Designing a minibinder against a Planctomycetia carboxypeptidase regulatory-like domain

A phenylalanine on a helical stretch of the target was the most distinctive residue of this binding site. Methionine, leucine and valine side chains lay nearby, and the site continued across strands to loops bearing charged residues. The target was a carboxypeptidase regulatory-like domain-containing protein from Planctomycetia, and the design was a helical minibinder of 85 residues.

Target sequence: MLRVPLVLCLLAAGCSGGPKLAEVEGVVKLNGKPLSGIQVEFWPEGSGPRSIGVTDEQGRFTLSSDDGKKKGAVVGKHKVVLKDVGVMGDKFLGRAGENVDMTKGQKPRIGGQYADPTKTPLTRDVTTGKCNIELDLKDP

Starting binder sequence: GKRRKRFLRFLLRQLQYFREVAERNPGNYRLMRREFRKMRREAAKKLNPEEARDFYLFFQWFERNGGNRSYFEYLIRRLERALSQ

Predicted complex (target, then binder):
Amino acid sequence: MLRVPLVLCLLAAGCSGGPKLAEVEGVVKLNGKPLSGIQVEFWPEGSGPRSIGVTDEQGRFTLSSDDGKKKGAVVGKHKVVLKDVGVMGDKFLGRAGENVDMTKGQKPRIGGQYADPTKTPLTRDVTTGKCNIELDLKDP
Amino acid sequence: GKRRKRFLRFLLRQLQYFREVAERNPGNYRLMRREFRKMRREAAKKLNPEEARDFYLFFQWFERNGGNRSYFEYLIRRLERALSQ
């Protein structure tokens, strides 16, 4: 009969108490006006999964963890990444034209620095309880 | 026109399917990528060259931006609005 190694038992004993999440809702604005179709990513500076949401027609978003397990975001400090996914939707769905070069000529409504987790200037703290986060961007 | 709306309805059905897959398999991006390839192969049999190009570019961009549940819901809502007008 194989004894369970003490090292494995000790390692297993250290895995309890996964990260705490808190519900997050918020709004993205550009120069005070709500901005729809923005993918909002909360990248924890500590451990845990990032959380993602997309703003609606009123610029509002809610977050869910990227591993799909829970609503909200890990409690703690986050870098905030923003990606303009609405530009593709408006062009593709035929608002003006149908033959769009998806790889060229597309310019996000917000600055490119927001789309890179190593360059984004945005940080926010997620605290226990329900968070309401406002992200009001200014012209680049 | 009428053919464009039929194409958009086709897209809507595919996005609804992907939303269901994502809900049943949270975080399984390998599965989502495999389902995208399968759908691309089937779509190529039904679409004219212009539609096939638009479909390919849309889903190429979609793959690069991730296939998360919130993004599926955003696209579905946008398509439903476009089709109701």

All structures, and the effect of every edit on binding, were predicted by computer rather than measured.

In the starting model, the binder's Phe7 and Leu11 in helix 1 and Asp54 and Phe58 in helix 3 gathered around that phenylalanine, target Phe92. Binder Trp61 rested on target Val85 and Met88, while helix 4 ran across the strands and reached target Leu93. Each mutant was made from and compared with the working design, meaning the best sequence up to that point. All edits were to the binder.

The first mutant, Glu50Leu+Trp61Tyr in helix 3, had lower predicted affinity. Glu50 had only grazed target Asn99, whereas Trp61 had covered target Val85 and Met88. The mutant could not be placed reliably on the target, so its contacts were unknown. A smaller, more polar ring may have covered that hydrophobic patch less well, although the edits were not separated.

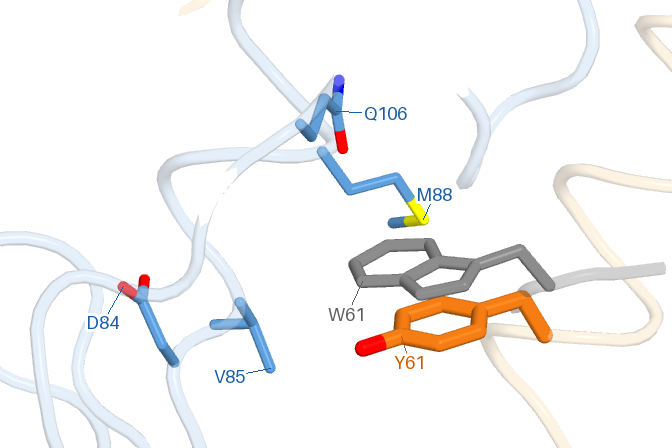
Binder Trp61Tyr beside target Asp84, Val85, Met88 and Gln106, with the old side chain in gray, the new one in orange and target residues in blue. These views use one predicted model apiece and draw its polar contacts as dashes; the text follows the consensus of the predictions, so the two can differ.

Leu57Lys+Tyr71Leu+Tyr74Pro was expected to hurt binding greatly. Leu57 in helix 3 had lain against target Met102. In helix 4, Tyr71 had met target Val85, and Tyr74 had spanned target Gly37, Val54 and Gly86. Again no trustworthy arrangement of the complex emerged. Proline tends to disrupt a helix, and lysine brought a charge to a nonpolar contact, but no single edit could be blamed.

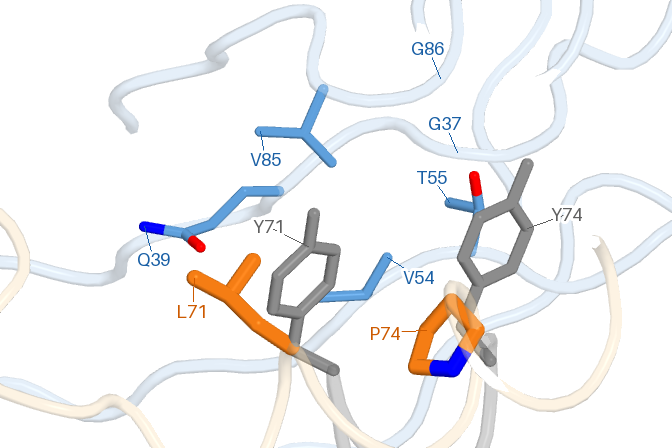
Binder Tyr74Pro and Tyr71Leu, with target Gly37, Gln39, Val54, Val85 and Gly86.

With Tyr74Thr alone, predicted affinity was far lower, and the binder's placement was uncertain. This isolated the importance of the tyrosine. Glycines such as target Gly37 and Gly86 leave backbone exposed for a flat ring to lie on, and a short, branched threonine probably could not reach that surface.

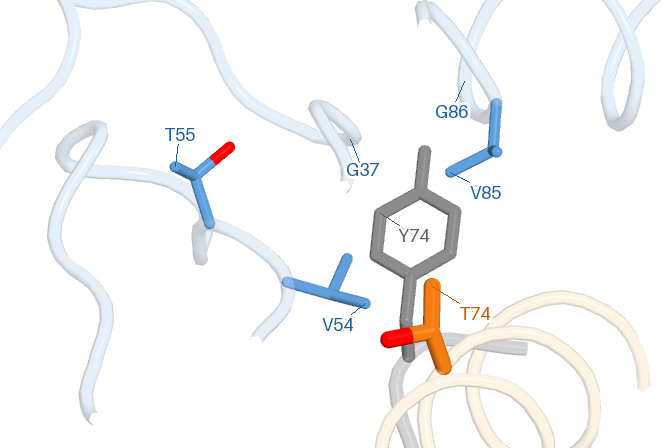
Binder Tyr74Thr, with target Gly37, Val54, Thr55, Val85 and Gly86.

Tyr71Leu alone was expected to help, and it entered the working design. The tyrosine had contacted target Val85, while the leucine reached both Val85 and Val54. Binder Tyr74 also gained contact with target Val85. A compact aliphatic side chain seemed to fit these valines better, which suggested that the other edits had caused the loss in the earlier triple mutant.

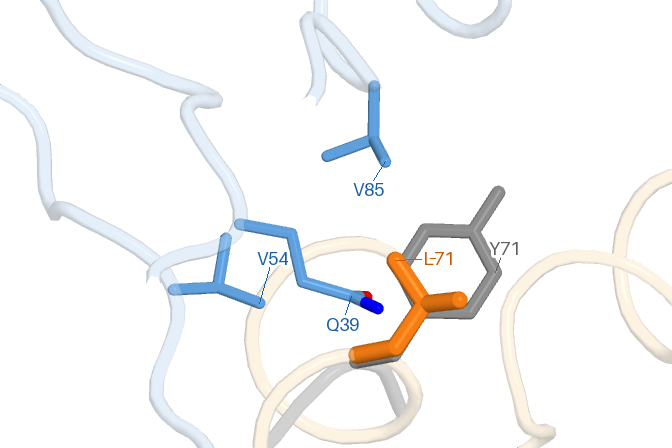
Binder Tyr71Leu, with target Gln39, Val54 and Val85.

Leu57Tyr+Tyr74His lowered predicted affinity and was set aside. Tyr57 kept the leucine's contact with target Met102, but His74 held only target Val54, giving up Gly37, Val85 and Gly86. The binder shifted, bringing its Phe58 onto target Met88 and its Asn65 onto target Val85, while its Ser70 left target Val54. The smaller, more polar ring at position 74 was the likelier cause.

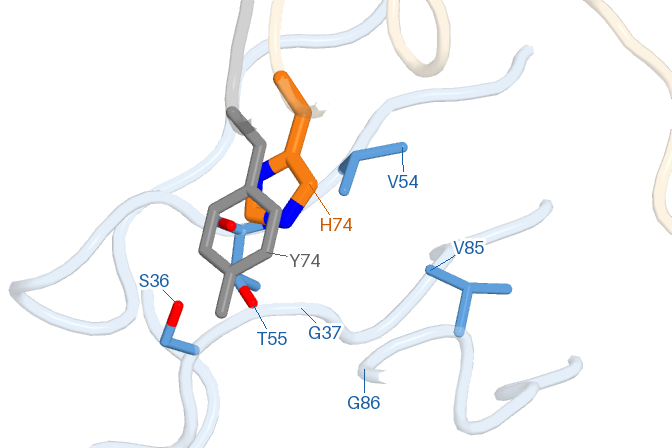
Binder Tyr74His, with target Gly37, Val54, Val85 and Gly86.

For Leu71Phe, predicted affinity was lower, so leucine stayed. Phenylalanine kept target Val85 but lost Val54, and the binder moved. A new hydrogen bond from binder Tyr29 to the backbone of target Asp66 did not compensate. Both aromatic residues had now fared worse than leucine here, pointing to the bulk or shape of the ring more than to tyrosine's hydroxyl.

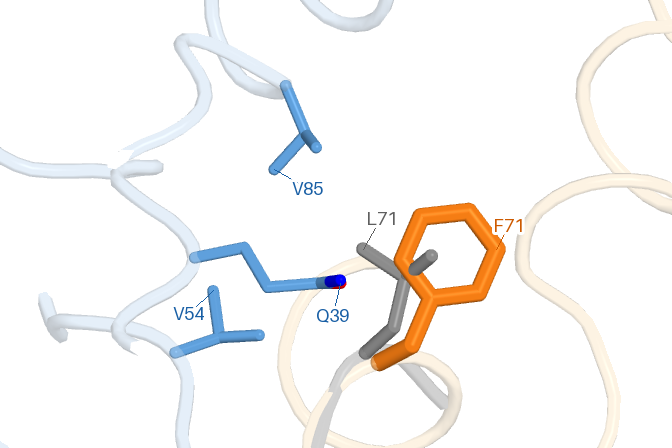
Binder Leu71Phe, with target Gln39, Val54 and Val85.

Gly27Lys left predicted affinity essentially unchanged and was not kept. Neither residue at this loop position made lasting contact with the target, so the added charge presumably faced solvent.

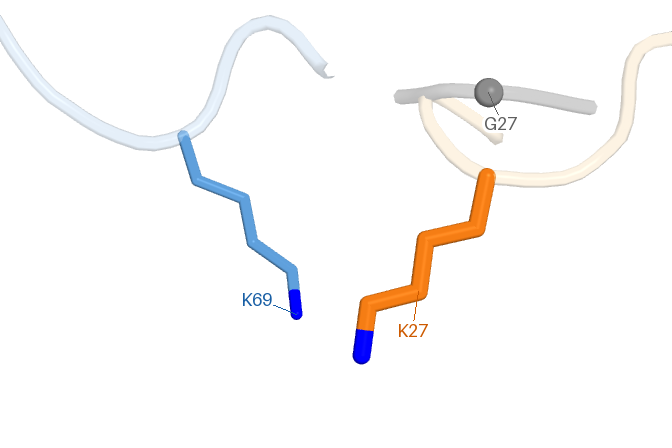
Binder Gly27Lys, with target Lys69.

Asn65Gln+Ser70Ala gave higher predicted affinity, and both edits were carried forward. At the end of helix 3, Asn65 had made a backbone hydrogen bond to target Gln39. Gln65 kept it and added one to target Lys83. In helix 4, Ser70 had touched target Gly53 and Val54, while alanine touched only Gly53. The added bond may have contributed, as may the greater preference of both new residues for helices, but their shares were unknown.

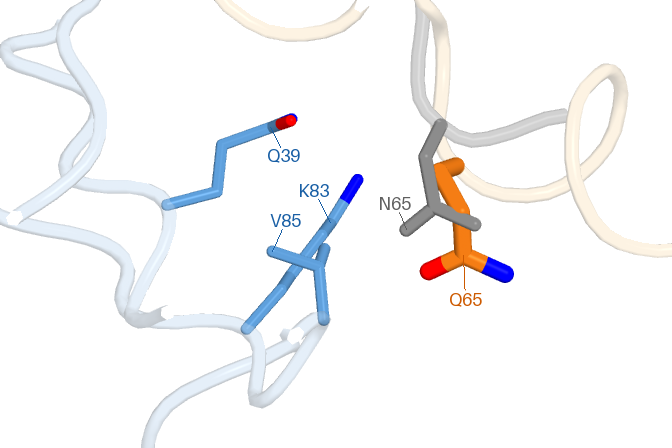
Binder Asn65Gln, with target Gln39, Lys83 and Val85.

Trp61Leu+Arg81Val was expected to hurt badly. Leu61 retained target Met88 but no longer reached Val85, and valine at position 81 in helix 4 abolished a salt bridge to target Glu57. As the binder shifted, its Leu75 met target Met88, but its Asp54 lost target Met102 and its Gln65 lost the bond to target Gln39. Reduced hydrophobic cover, the missing charge pair or both could have been responsible.

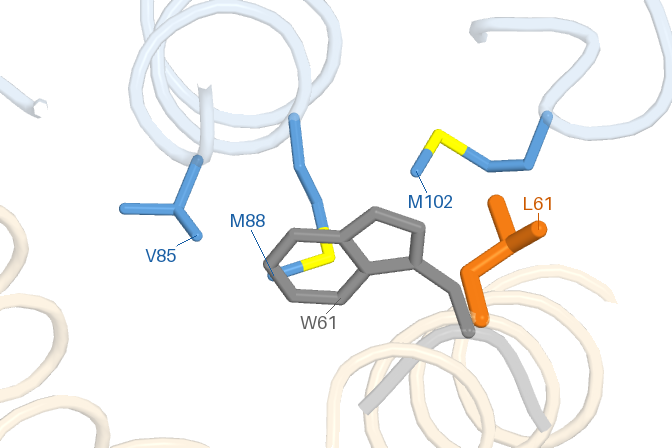
Binder Trp61Leu, with target Val85, Met88 and Met102.

Arg4Gln+Ala70Arg made little difference to predicted affinity, and the working design stood. In helix 1, Arg4 had hydrogen bonded to the backbone of target Phe92, whereas glutamine only skimmed nearby residues. Arg70 kept target Gly53, lay along Ile52, and formed hydrogen bonds with the target's Ile52 backbone, Thr62 and Ser64. The binder moved, its Arg78 gaining a bond to the backbone of target Gly86 and its Gln65 losing the one to target Gln39. Gains and losses may have cancelled.

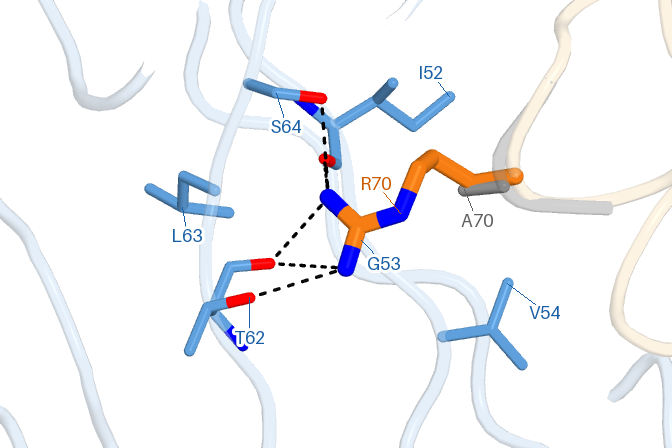
Binder Ala70Arg, with target Ile52, Gly53, Thr62 and Ser64.

Predicted affinity fell with Leu75Ala. This helix 4 leucine had only brushed target Leu93, and alanine made no persistent contact. Elsewhere, binder Gln65 gained target Val85 and binder Asp54 lost target Met102. These small changes did not readily explain the result, though the leucine may have supported the packing of the binder's own helices.

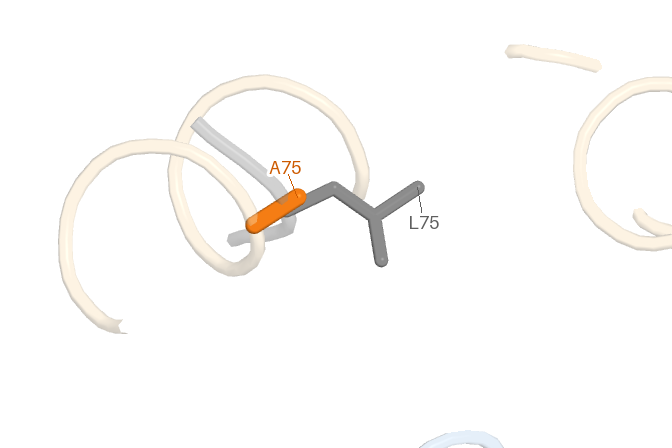
Binder Leu75Ala, with no target residue close enough to be drawn.

Lys46Glu+Asn68Gly was expected to help and became the working design. Position 46 in helix 2 had no stable contact with the target before or after. Glycine at loop position 68 gave up the asparagine's contact with target Ile52, yet nearby binder Gly66 gained a backbone hydrogen bond to target Arg50. Glycine may have let the loop turn more favorably, although an effect of the charge reversal could not be excluded.

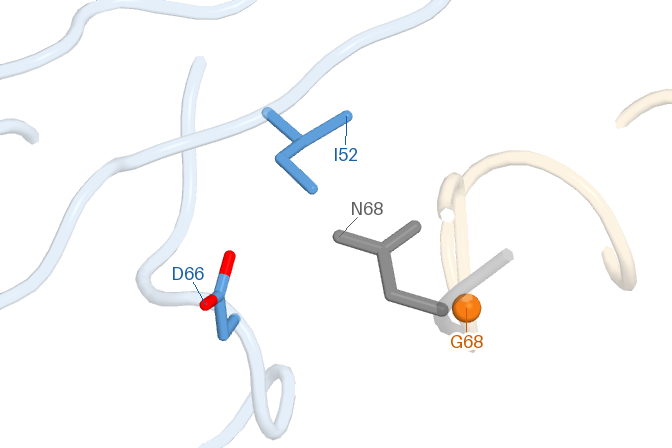
Binder Asn68Gly, with target Ile52 and Asp66.

Leu11Trp+Ala70Leu had far lower predicted affinity. Trp11 still met target Phe92, as leucine had. Ala70 had by now been resting on target Ile52 and Gly53, and Leu70 kept only Ile52. The binder shifted, bringing its Ala82 to target Leu93. Either larger side chain might have disturbed the fit, but the earlier mutant containing Arg70 argued against a simple size limit at position 70.

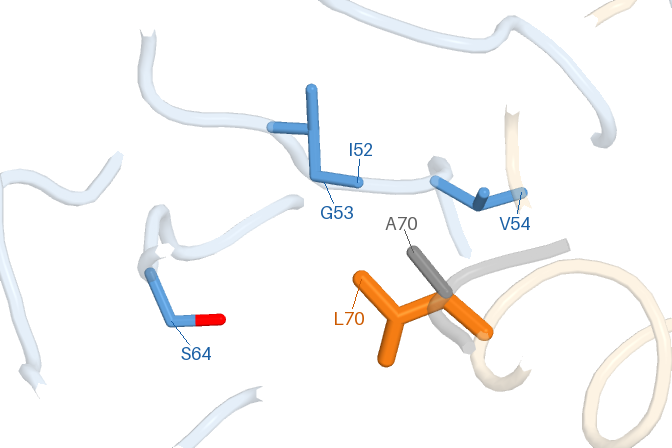
Binder Ala70Leu, with target Ile52, Gly53, Val54 and Ser64.

With Tyr74Leu+Arg81Asp, predicted affinity dropped sharply. Leu74 touched target Val54 but lost Gly37 and Val85. Asp81 broke the salt bridge to target Glu57, replacing a complementary charge with a like one. Both changes plausibly contributed, and the result again fitted a need for a broad ring at position 74.

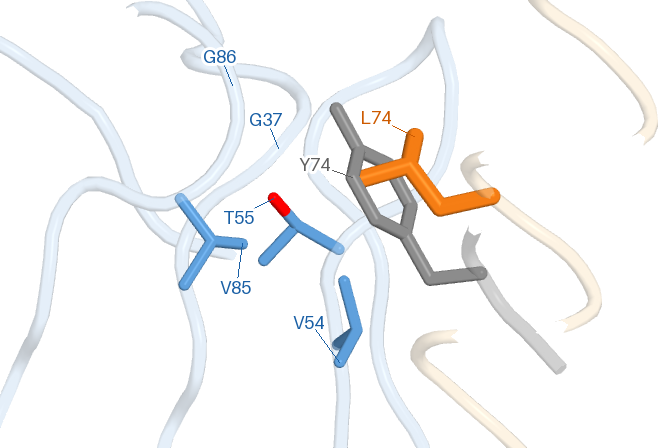
Binder Tyr74Leu, with target Gly37, Val54, Val85 and Gly86.

Gly1Ser+Pro26Ala+Phe58Thr was expected to hurt. The binder's first residue stayed out of the interface, and its loop position 26 exchanged target Lys69 for Asp67. Thr58 still touched target Phe92, but a small polar side chain offered less nonpolar surface than an aromatic ring. That was a reasonable explanation, though it was not tested alone.

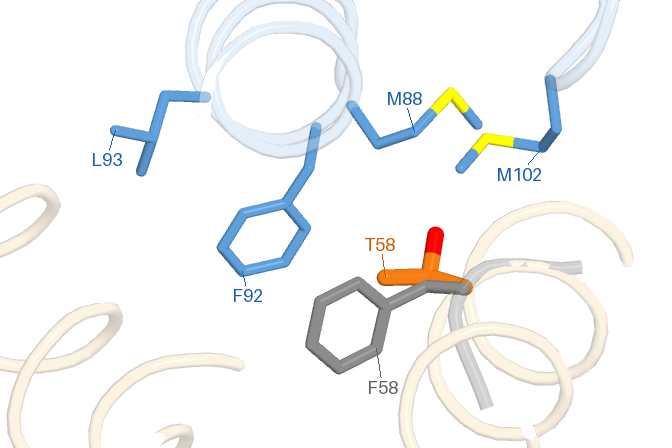
Binder Phe58Thr, with target Met88, Phe92, Leu93 and Met102.

Glu51Gly+Leu57Met+Leu75Met raised predicted affinity and was adopted. Position 51 in helix 3 remained without a lasting target contact. Met57 lightly touched target Phe92 as well as Met102, and Met75 traded a glancing contact with target Leu93 for one with Gly89. The clearer changes lay elsewhere. Binder Arg4 gained a hydrogen bond to the backbone of target Leu93, and binder Arg69 bonded backbone to backbone with target Asp66 and leaned on Asp67, while binder Pro26 left target Lys69. Flexible methionines may have let the helices settle, but no edit could be credited individually.

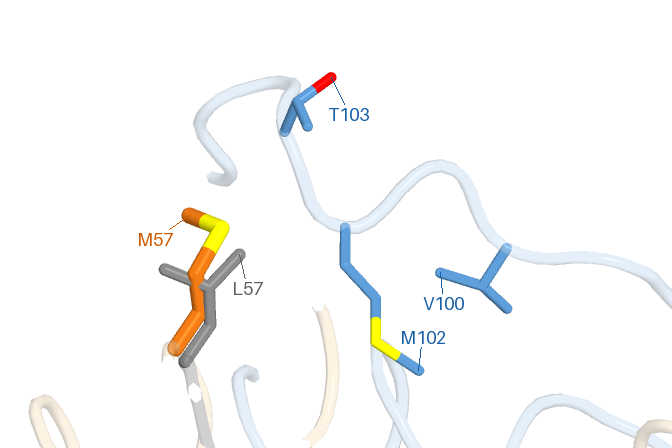
Binder Leu57Met, with target Val100, Met102 and Thr103.

That mutant was the best design overall, with a confidently modelled interface and far higher predicted affinity than the start. It carried Lys46Glu+Glu51Gly+Leu57Met+Asn65Gln+Asn68Gly+Ser70Ala+Tyr71Leu+Leu75Met.

Final binder sequence: GKRRKRFLRFLLRQLQYFREVAERNPGNYRLMRREFRKMRREAAKELNPEGARDFYMFFQWFERQGGGRALFEYMIRRLERALSQ

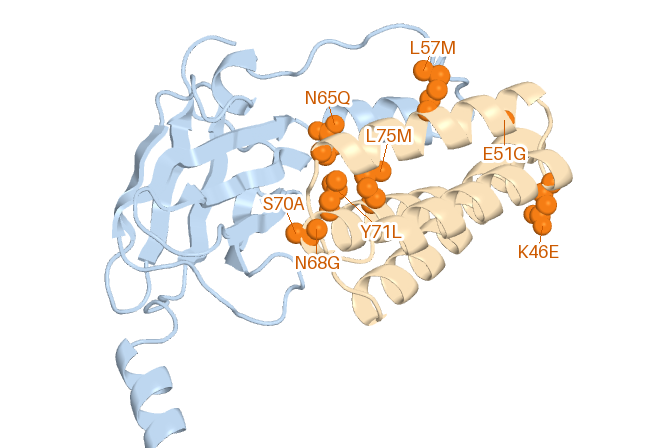
The whole final complex, with the target in pale blue, the binder in pale orange and side chains that differ from the start as orange spheres.

The predictions favored a binder that covered the target's nonpolar surface with side chains of matching shape. The clearest preferences were for tyrosine at binder position 74, over target Gly37, Val54, Val85 and Gly86, and for leucine at 71, beside target Val85. Combined edits also supported keeping tryptophan at 61 against target Val85 and Met88, and phenylalanine at 58 against target Phe92. Binder Leu8 and Leu79, never varied, covered target Leu93.

Around this center, the favored design used arginines: Arg4 bonded to the backbone of target Phe92 and Leu93, Arg78 paired with target Asp90, and Arg81 with target Glu57. Backbone hydrogen bonds tied binder positions 65, 66 and 69 to target Gln39, Lys83, Arg50 and Asp66. The binder's Gln65, Gly68, Ala70, Met57 and Met75 were favored, though only in combination with other edits. The predictions argued against smaller residues at 74, aromatic rings at 71 and alanine at 75. With less certainty, they also argued against shrinking 58 or 61, removing the positive charge at 81, and pairing tryptophan at 11 with leucine at 70.